# Mutating a minibinder against a heme-binding protein

The target, a heme-binding protein from Pseudomonadota: MSLELASKAVDGAIKDCRKKGYSVAVAVVDRGGNVTALLRDRFAGPHTIETAIRKAWTANSFRQSTAVLAGMLKEGRIPDQVQHNPGALLVGGGLVITAQGETLGGIGVSGAPPGSSERDSIDGACAEAGLAAIWEDLELAE

The starting 87-residue minibinder: SAAIAAAARALRSSLDALSDDDDEFDPENTQIFLRVELSSGKVVTLSLDGDGELKIGDEEFQLPRRTSKDAIVDLFERYLEREERRQ

In silico complex, binder last:
């Protein structure tokens, strides 16, 4: 996944959260889990940087949104020990970046207040907006 | 090169996402990290910490509270151009 697409995704997520009234950190990781682009908005707590990275890493590594993973953990469908991985964070706000059936990486957002549930997280909604900003580019990726 | 142009656009876009002012931004309490892979395979990182310290590869700059967006994009481009010439 190119830096240009990673940057557009991060910007889209930040802008959507700002429109909702929230300052967040957003990170995109590549398929290897390396951070490609990261922004922390003014007033987002400094803890949000590591949290956004771990959400992006988790979504990429497990090829699943962190909200779904959190639900699977609560339902006993994955072992509790997954949470002991130092890079893992099974909390809503992390999404997989996919194009044409391939995993390209992950996006993570941290800093908005919790929603009504893990599946309705505001961080997750901002991450969805980030993916929406690059969706056409992903469909036309070379 | 295409990689340098894309990196410059990414940095400018990041600065615009963090500041509504057309020309300037305040680096305090904002952070940026960009990882650029040049065609040679060299990796250059740019990072802005919350204290206004900008790092581009092995070079460091302390940014003022009113920093020109164009000026730091130019610094980044020039650094990347020098790195590309070091084949």

The site had two neighbouring parts. The binder's first strand paired with the target strand running from T36 to R40, while its first helix lay against target L3, E4, D11, R18 and L39. The binder loop leading into that strand rested on target R42.

All structures and binding outcomes here were computed, and none was measured. Each round mutated the current lead, meaning the best design up to that point.

## Round 1: A to L at position 17, L to V at position 34

This pair was predicted to reduce binding sharply. Binder A17, in the helix, had rested on target D11 and made a backbone hydrogen bond to R18, while L34, in the strand, had packed against target L3 and A37. The variant had no reliable docked structure. Crowding at 17 or lost reach at 34 could have been responsible.

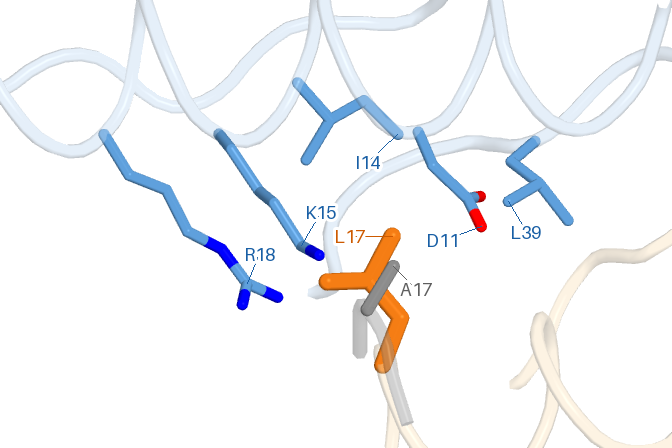
A to L at position 17 near target D11, R18 and L39, with the old side chain gray, the new one orange and target residues blue. Here and below, any dashes link polar atoms that lie close in one sampled model; the description keeps to bonds found in a majority of the models.

## Round 2: L to I at position 34

The binding outlook for this mutation was likely negative. Isoleucine kept the contact with target L3 but lost A37, although binder L18 picked up target L39. Isoleucine branches closer to the backbone than leucine, so it probably fitted this hydrophobic patch less well.

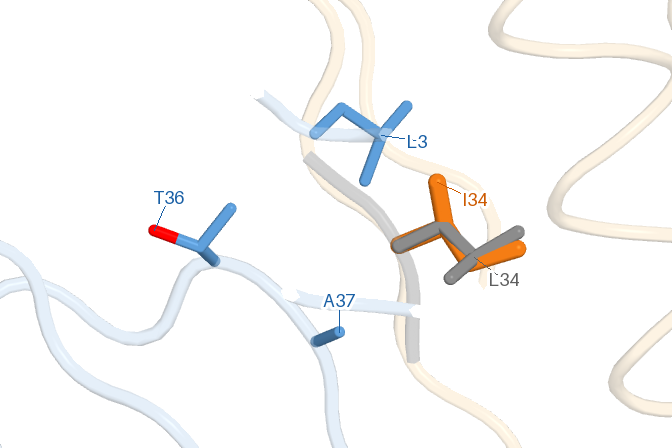
L to I at position 34, with target L3, T36 and A37.

## Round 3: F to D at position 33

After this mutation, the binder showed a large predicted loss in affinity. F33 had covered target V35 while its backbone paired with L38, and with aspartate no dependable pose emerged. Replacing an aromatic ring with a small charged group probably removed hydrophobic cover and unsettled the strand.

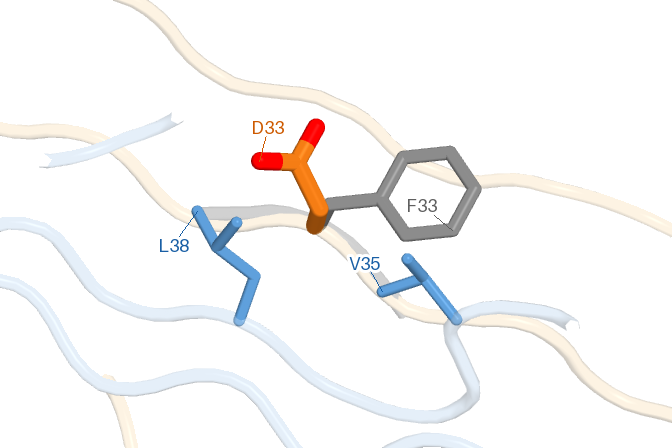
F to D at position 33, laid onto the earlier pose beside target V35 and L38.

## Round 4: R to K at position 35

The predicted call on lysine here was no real change in binding. Like arginine, it packed on target T36 and kept the backbone hydrogen bond to it, and binder L18 again reached target L39. One long, positive side chain apparently stood in for another. The starting design remained the current lead.

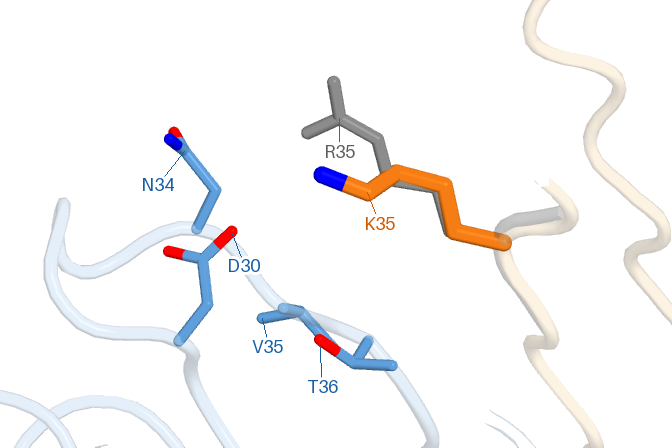
R to K at position 35, with target D30, N34, V35 and T36.

## Round 5: Q to D at position 31

The outlook for binding was likely positive, and this variant became the current lead. Q31, in the strand, had hydrogen-bonded to the target's R40. Aspartate formed a salt bridge there instead, keeping the backbone pairing and the packing on R40 and I49. Binder N29 also gained a backbone hydrogen bond to R40, and L18 met target L39. Matching the arginine's charge was the likeliest source of the gain.

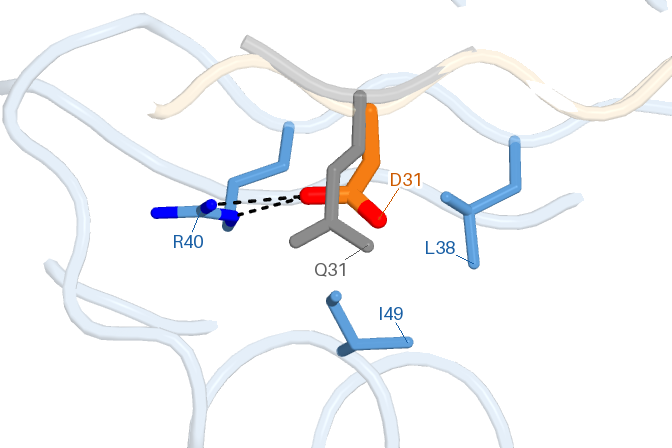
Q to D at position 31, with target L38, R40 and I49.

## Round 6: L to M at position 18, G to E at position 50

With both mutations, predicted affinity fell far below the current lead's. Binder L18 had packed against target L39 and D41, with a backbone hydrogen bond to R18, whereas the loop residue G50 only grazed target R40. The variant could not be placed with confidence. Either looser packing from methionine or a loop that needed glycine might explain it.

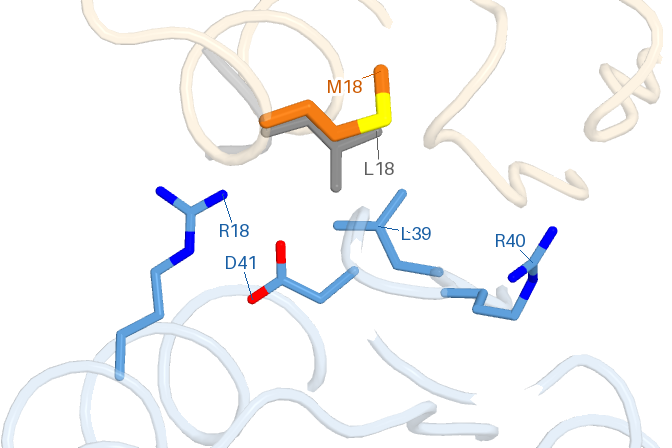
L to M at position 18, overlaid on the earlier pose near target R18, L39, R40 and D41.

## Round 7: R to E at position 35

Reversing this charge was predicted to weaken binding greatly. Binder R35 had paired with and packed on target T36, but glutamate left no credible complex. Since lysine had been tolerated, charge was the probable cause: the target's acidic D30 lay nearby and would repel a glutamate.

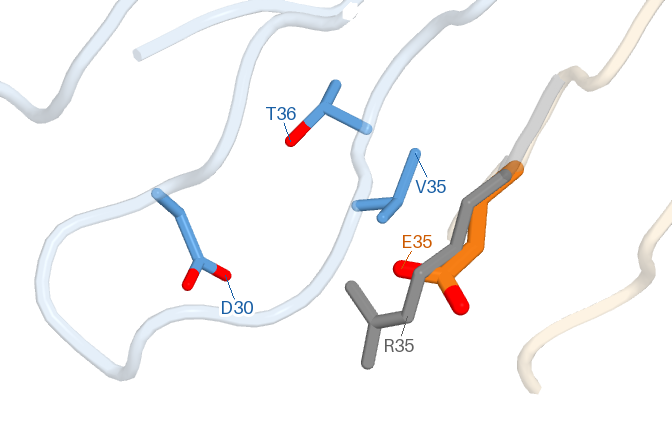
R to E at position 35, set onto the earlier pose with target D30, V35 and T36.

## Round 8: A to N at position 10, L to Y at position 34

The binding outlook for this pair was strongly negative. Binder A10 and L34 had both packed on target L3, from helix and strand respectively, and L34 had also touched A37. No trustworthy pose was found. Two larger, more polar side chains may have overfilled the space around L3, though their effects could not be separated.

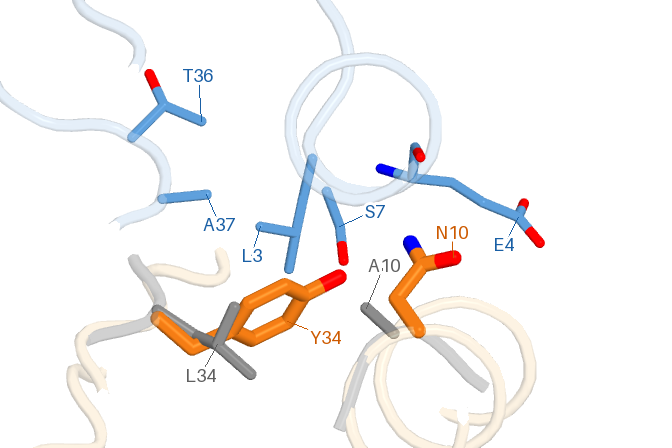
L to Y at position 34 and A to N at position 10, laid onto the earlier pose near target L3, E4, S7, T36 and A37.

## Round 9: S to P at position 14

After this mutation, predicted affinity was level with the current lead's, which stayed in place. Proline packed on target L39 as serine had, and binder R9 gained packing on target E4. However, binder A17 lost target D11, L18 lost its hydrogen bond to target R18, and I32 lost target L39. Proline often distorts helices, and these contacts did not explain why it cost so little.

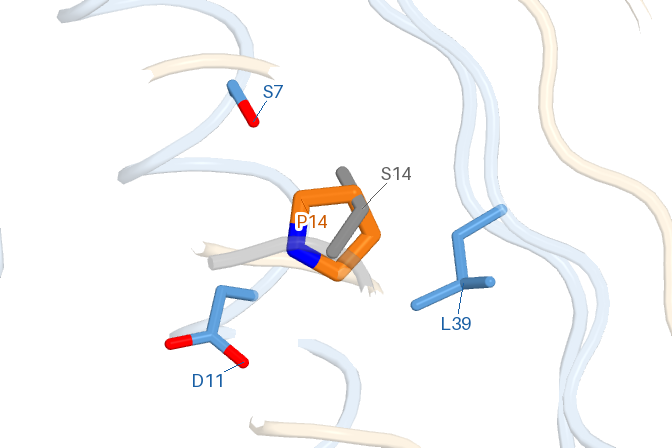
S to P at position 14, with target S7, D11 and L39.

## Round 10: A to S at position 10

Serine here was predicted to enhance binding, making this the current lead. It packed on target L3 just as alanine had, so the contacts offered no clear reason. A small hydroxyl may simply have suited a spot bordered by the target's polar E4 and S7.

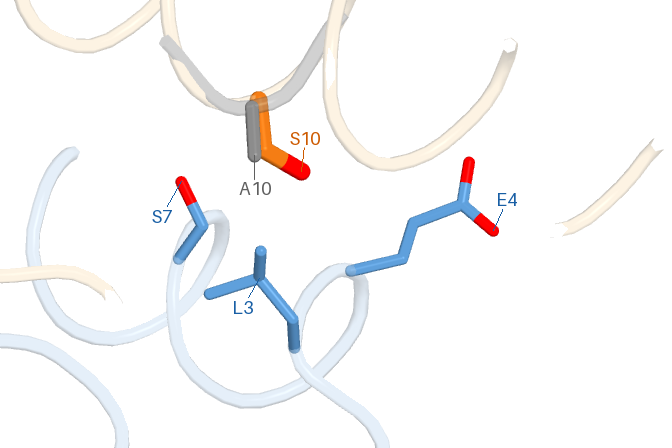
A to S at position 10, with target L3, E4 and S7.

## Round 11: N to G at position 29

The binding outlook was likely neutral, and the current lead kept N29. Glycine preserved this loop's backbone hydrogen bond to target R40, gave up packing on R42 and added a backbone bond to F43. That suggested the main chain did most of the work here.

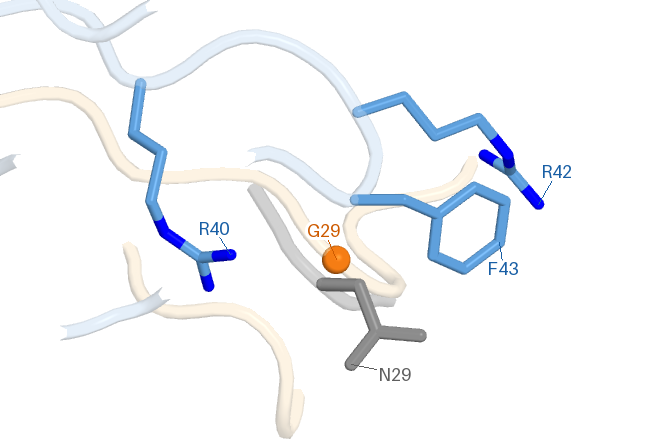
N to G at position 29, with target R40, R42 and F43.

## Round 12: S to H at position 10, D to W at position 31

These mutations brought a steep predicted drop in affinity. Histidine extended beyond target L3 to E4 and S7, and tryptophan added packing on target L38 while keeping the strand pairing. But the salt bridges from binder position 31 to target R40 and from binder R9 to target E4 both vanished. Extra bulk apparently could not replace those charge pairs.

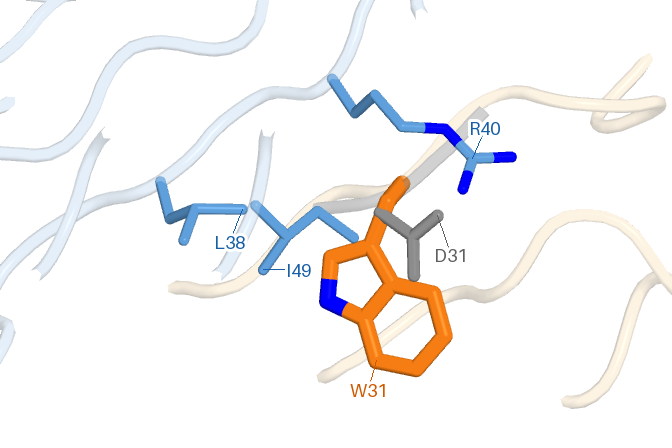
D to W at position 31, with target L38, R40 and I49.

## Round 13: S to M at position 14, E to R at position 28

The predicted call on this pair was stronger binding, and it became the current lead. Methionine kept serine's contact with target L39 and also reached S7, to which binder S10 now hydrogen-bonded. Binder L18 lost target D41, and L34 lost A37. Loop position 28 only brushed target R42, before and after. Methionine filling space between the target's helix and strand was a plausible explanation, but neither mutation was tested alone.

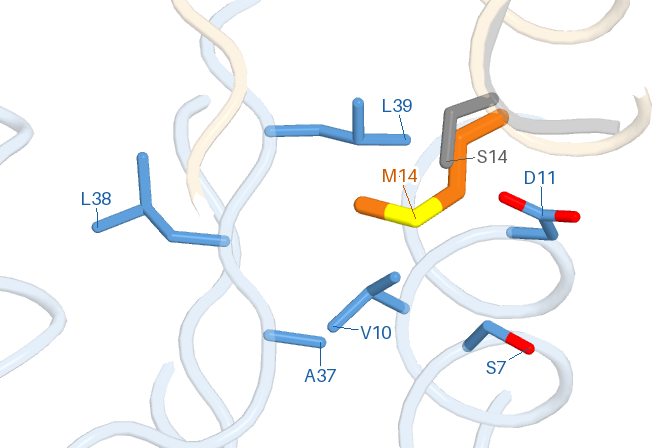
S to M at position 14, with target S7, V10, D11, A37, L38 and L39.

## Round 14: N to I at position 29

The outlook for binding was very poor. Binder N29 had made a backbone hydrogen bond to target R40, and with isoleucine the complex could not be modelled reliably. Asparagine and glycine both adopt backbone angles that branched isoleucine resists, so the loop may have needed such a turn.

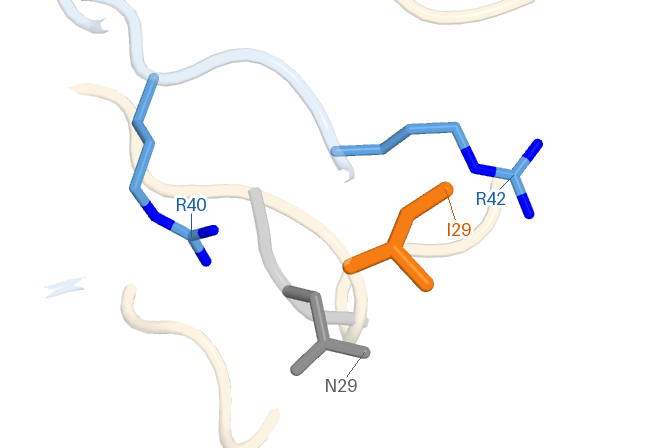
N to I at position 29, with target R40 and R42.

## Round 15: S to I at position 10, G to W at position 50

After these mutations, the binder was expected to lose much of its affinity. Isoleucine packed on target L3 and E4 but lacked serine's hydrogen bond to S7. Further along the helix, binder S13 and A17 lost target D11, and L18 lost its bond to target R18. Tryptophan, like glycine, scarcely reached target R40. Bulk at 10 may have shifted the helix, though strain at 50 was also possible.

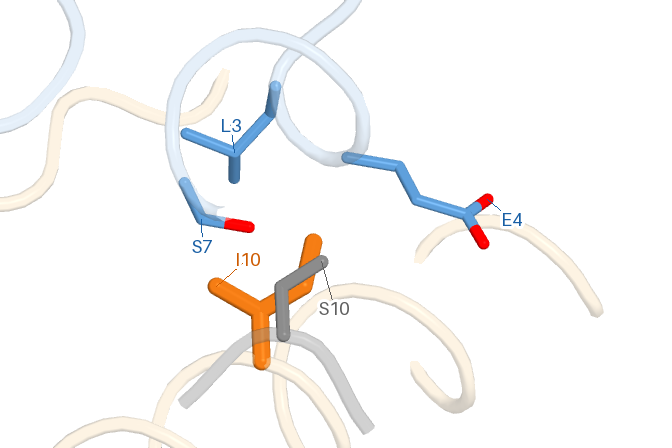
S to I at position 10, with target L3, E4 and S7.

## Round 16: A to L at position 7, M to K at position 14

This pair was predicted to reduce binding severely. Binder A7 had only skimmed target L3, while M14 had packed on target S7 and L39. No convincing pose remained. Lysine may have buried a charge against L39, or leucine may have crowded L3.

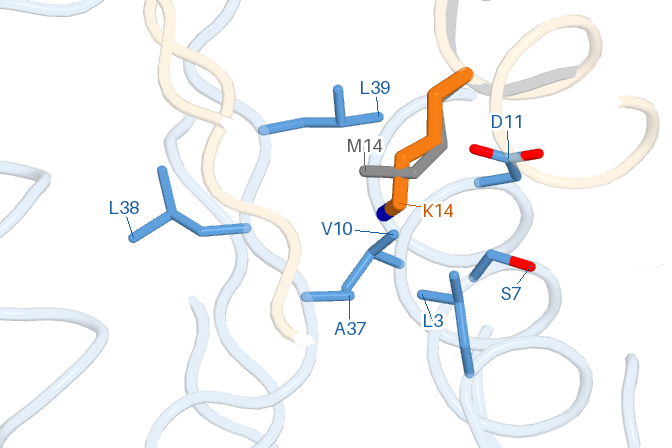
M to K at position 14, placed on the earlier pose among target L3, S7, V10, D11, A37, L38 and L39.

## Round 17: D to E at position 31

The binding outlook for glutamate was heavily negative. Yet it kept the salt bridge and backbone pairing with target R40, and the packing on R40 and I49. Binder M14 gained target V10 and L34 regained A37, while A17 lost D11. Those contacts did not account for so large a drop, though the longer side chain may have fitted R40 less comfortably.

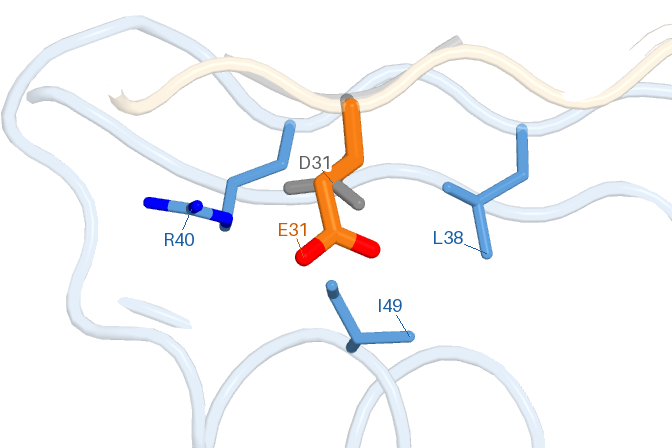
D to E at position 31, with target L38, R40 and I49.

## Round 18: L to I at position 18, R to K at position 28

With these mutations, predicted affinity ended up far below the current lead's. Isoleucine retained the packing on target L39 and the backbone bond to R18, and lysine stayed at the fringe of target R42. Binder L34 traded target L3 for A37. Isoleucine's poorer fit in helices may have contributed, but the contacts gave no clear answer.

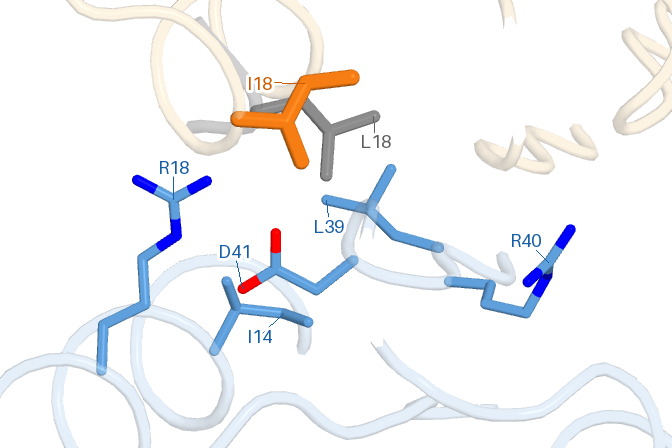
L to I at position 18, with target I14, R18, L39, R40 and D41.

## The overall best design

The best design came from round 13: SAAIAAAARSLRSMLDALSDDDDEFDPRNTDIFLRVELSSGKVVTLSLDGDGELKIGDEEFQLPRRTSKDAIVDLFERYLEREERRQ

It carried A to S at position 10, S to M at position 14, E to R at position 28 and Q to D at position 31. It was predicted to bind far better than the start, with a confidently modelled interface.

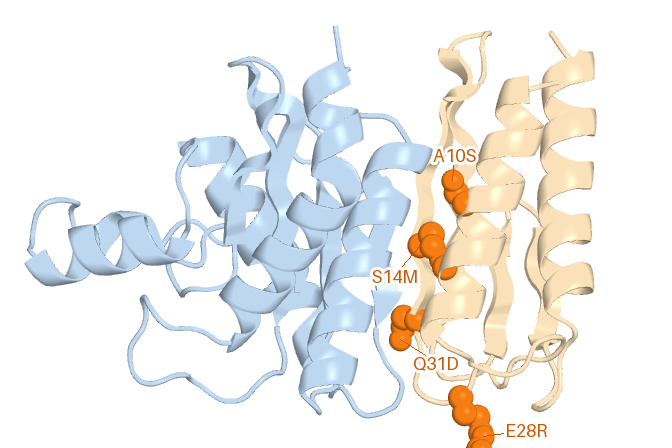
The final complex, with the target pale blue, the binder pale orange and side chains that differ from the start as orange spheres.

## What this target wants from a binder

The predictions favored a strand whose backbone at binder positions 31, 33 and 35 paired with target R40, L38 and T36. Position 31 did best as aspartate, with the bulky F33 covering target V35 and L34 against target L3. Position 35 suited a positive charge, and its arginine formed a salt bridge with target D30 in the final model.

On the binder's helix, the best model had a small serine at 10, and M14 and L18 against target L39. Binder R9, S13 and A17 engaged target E4, D11 and R18. The loop accepted asparagine or glycine at 29.

The predictions argued against aspartate at 33, glutamate at 31 or 35, and isoleucine at 29 or 34. Larger residues at 10 or 17, lysine at 14 and replacements for L18 or G50 also fared badly, but only in paired mutations, so those warnings are less certain.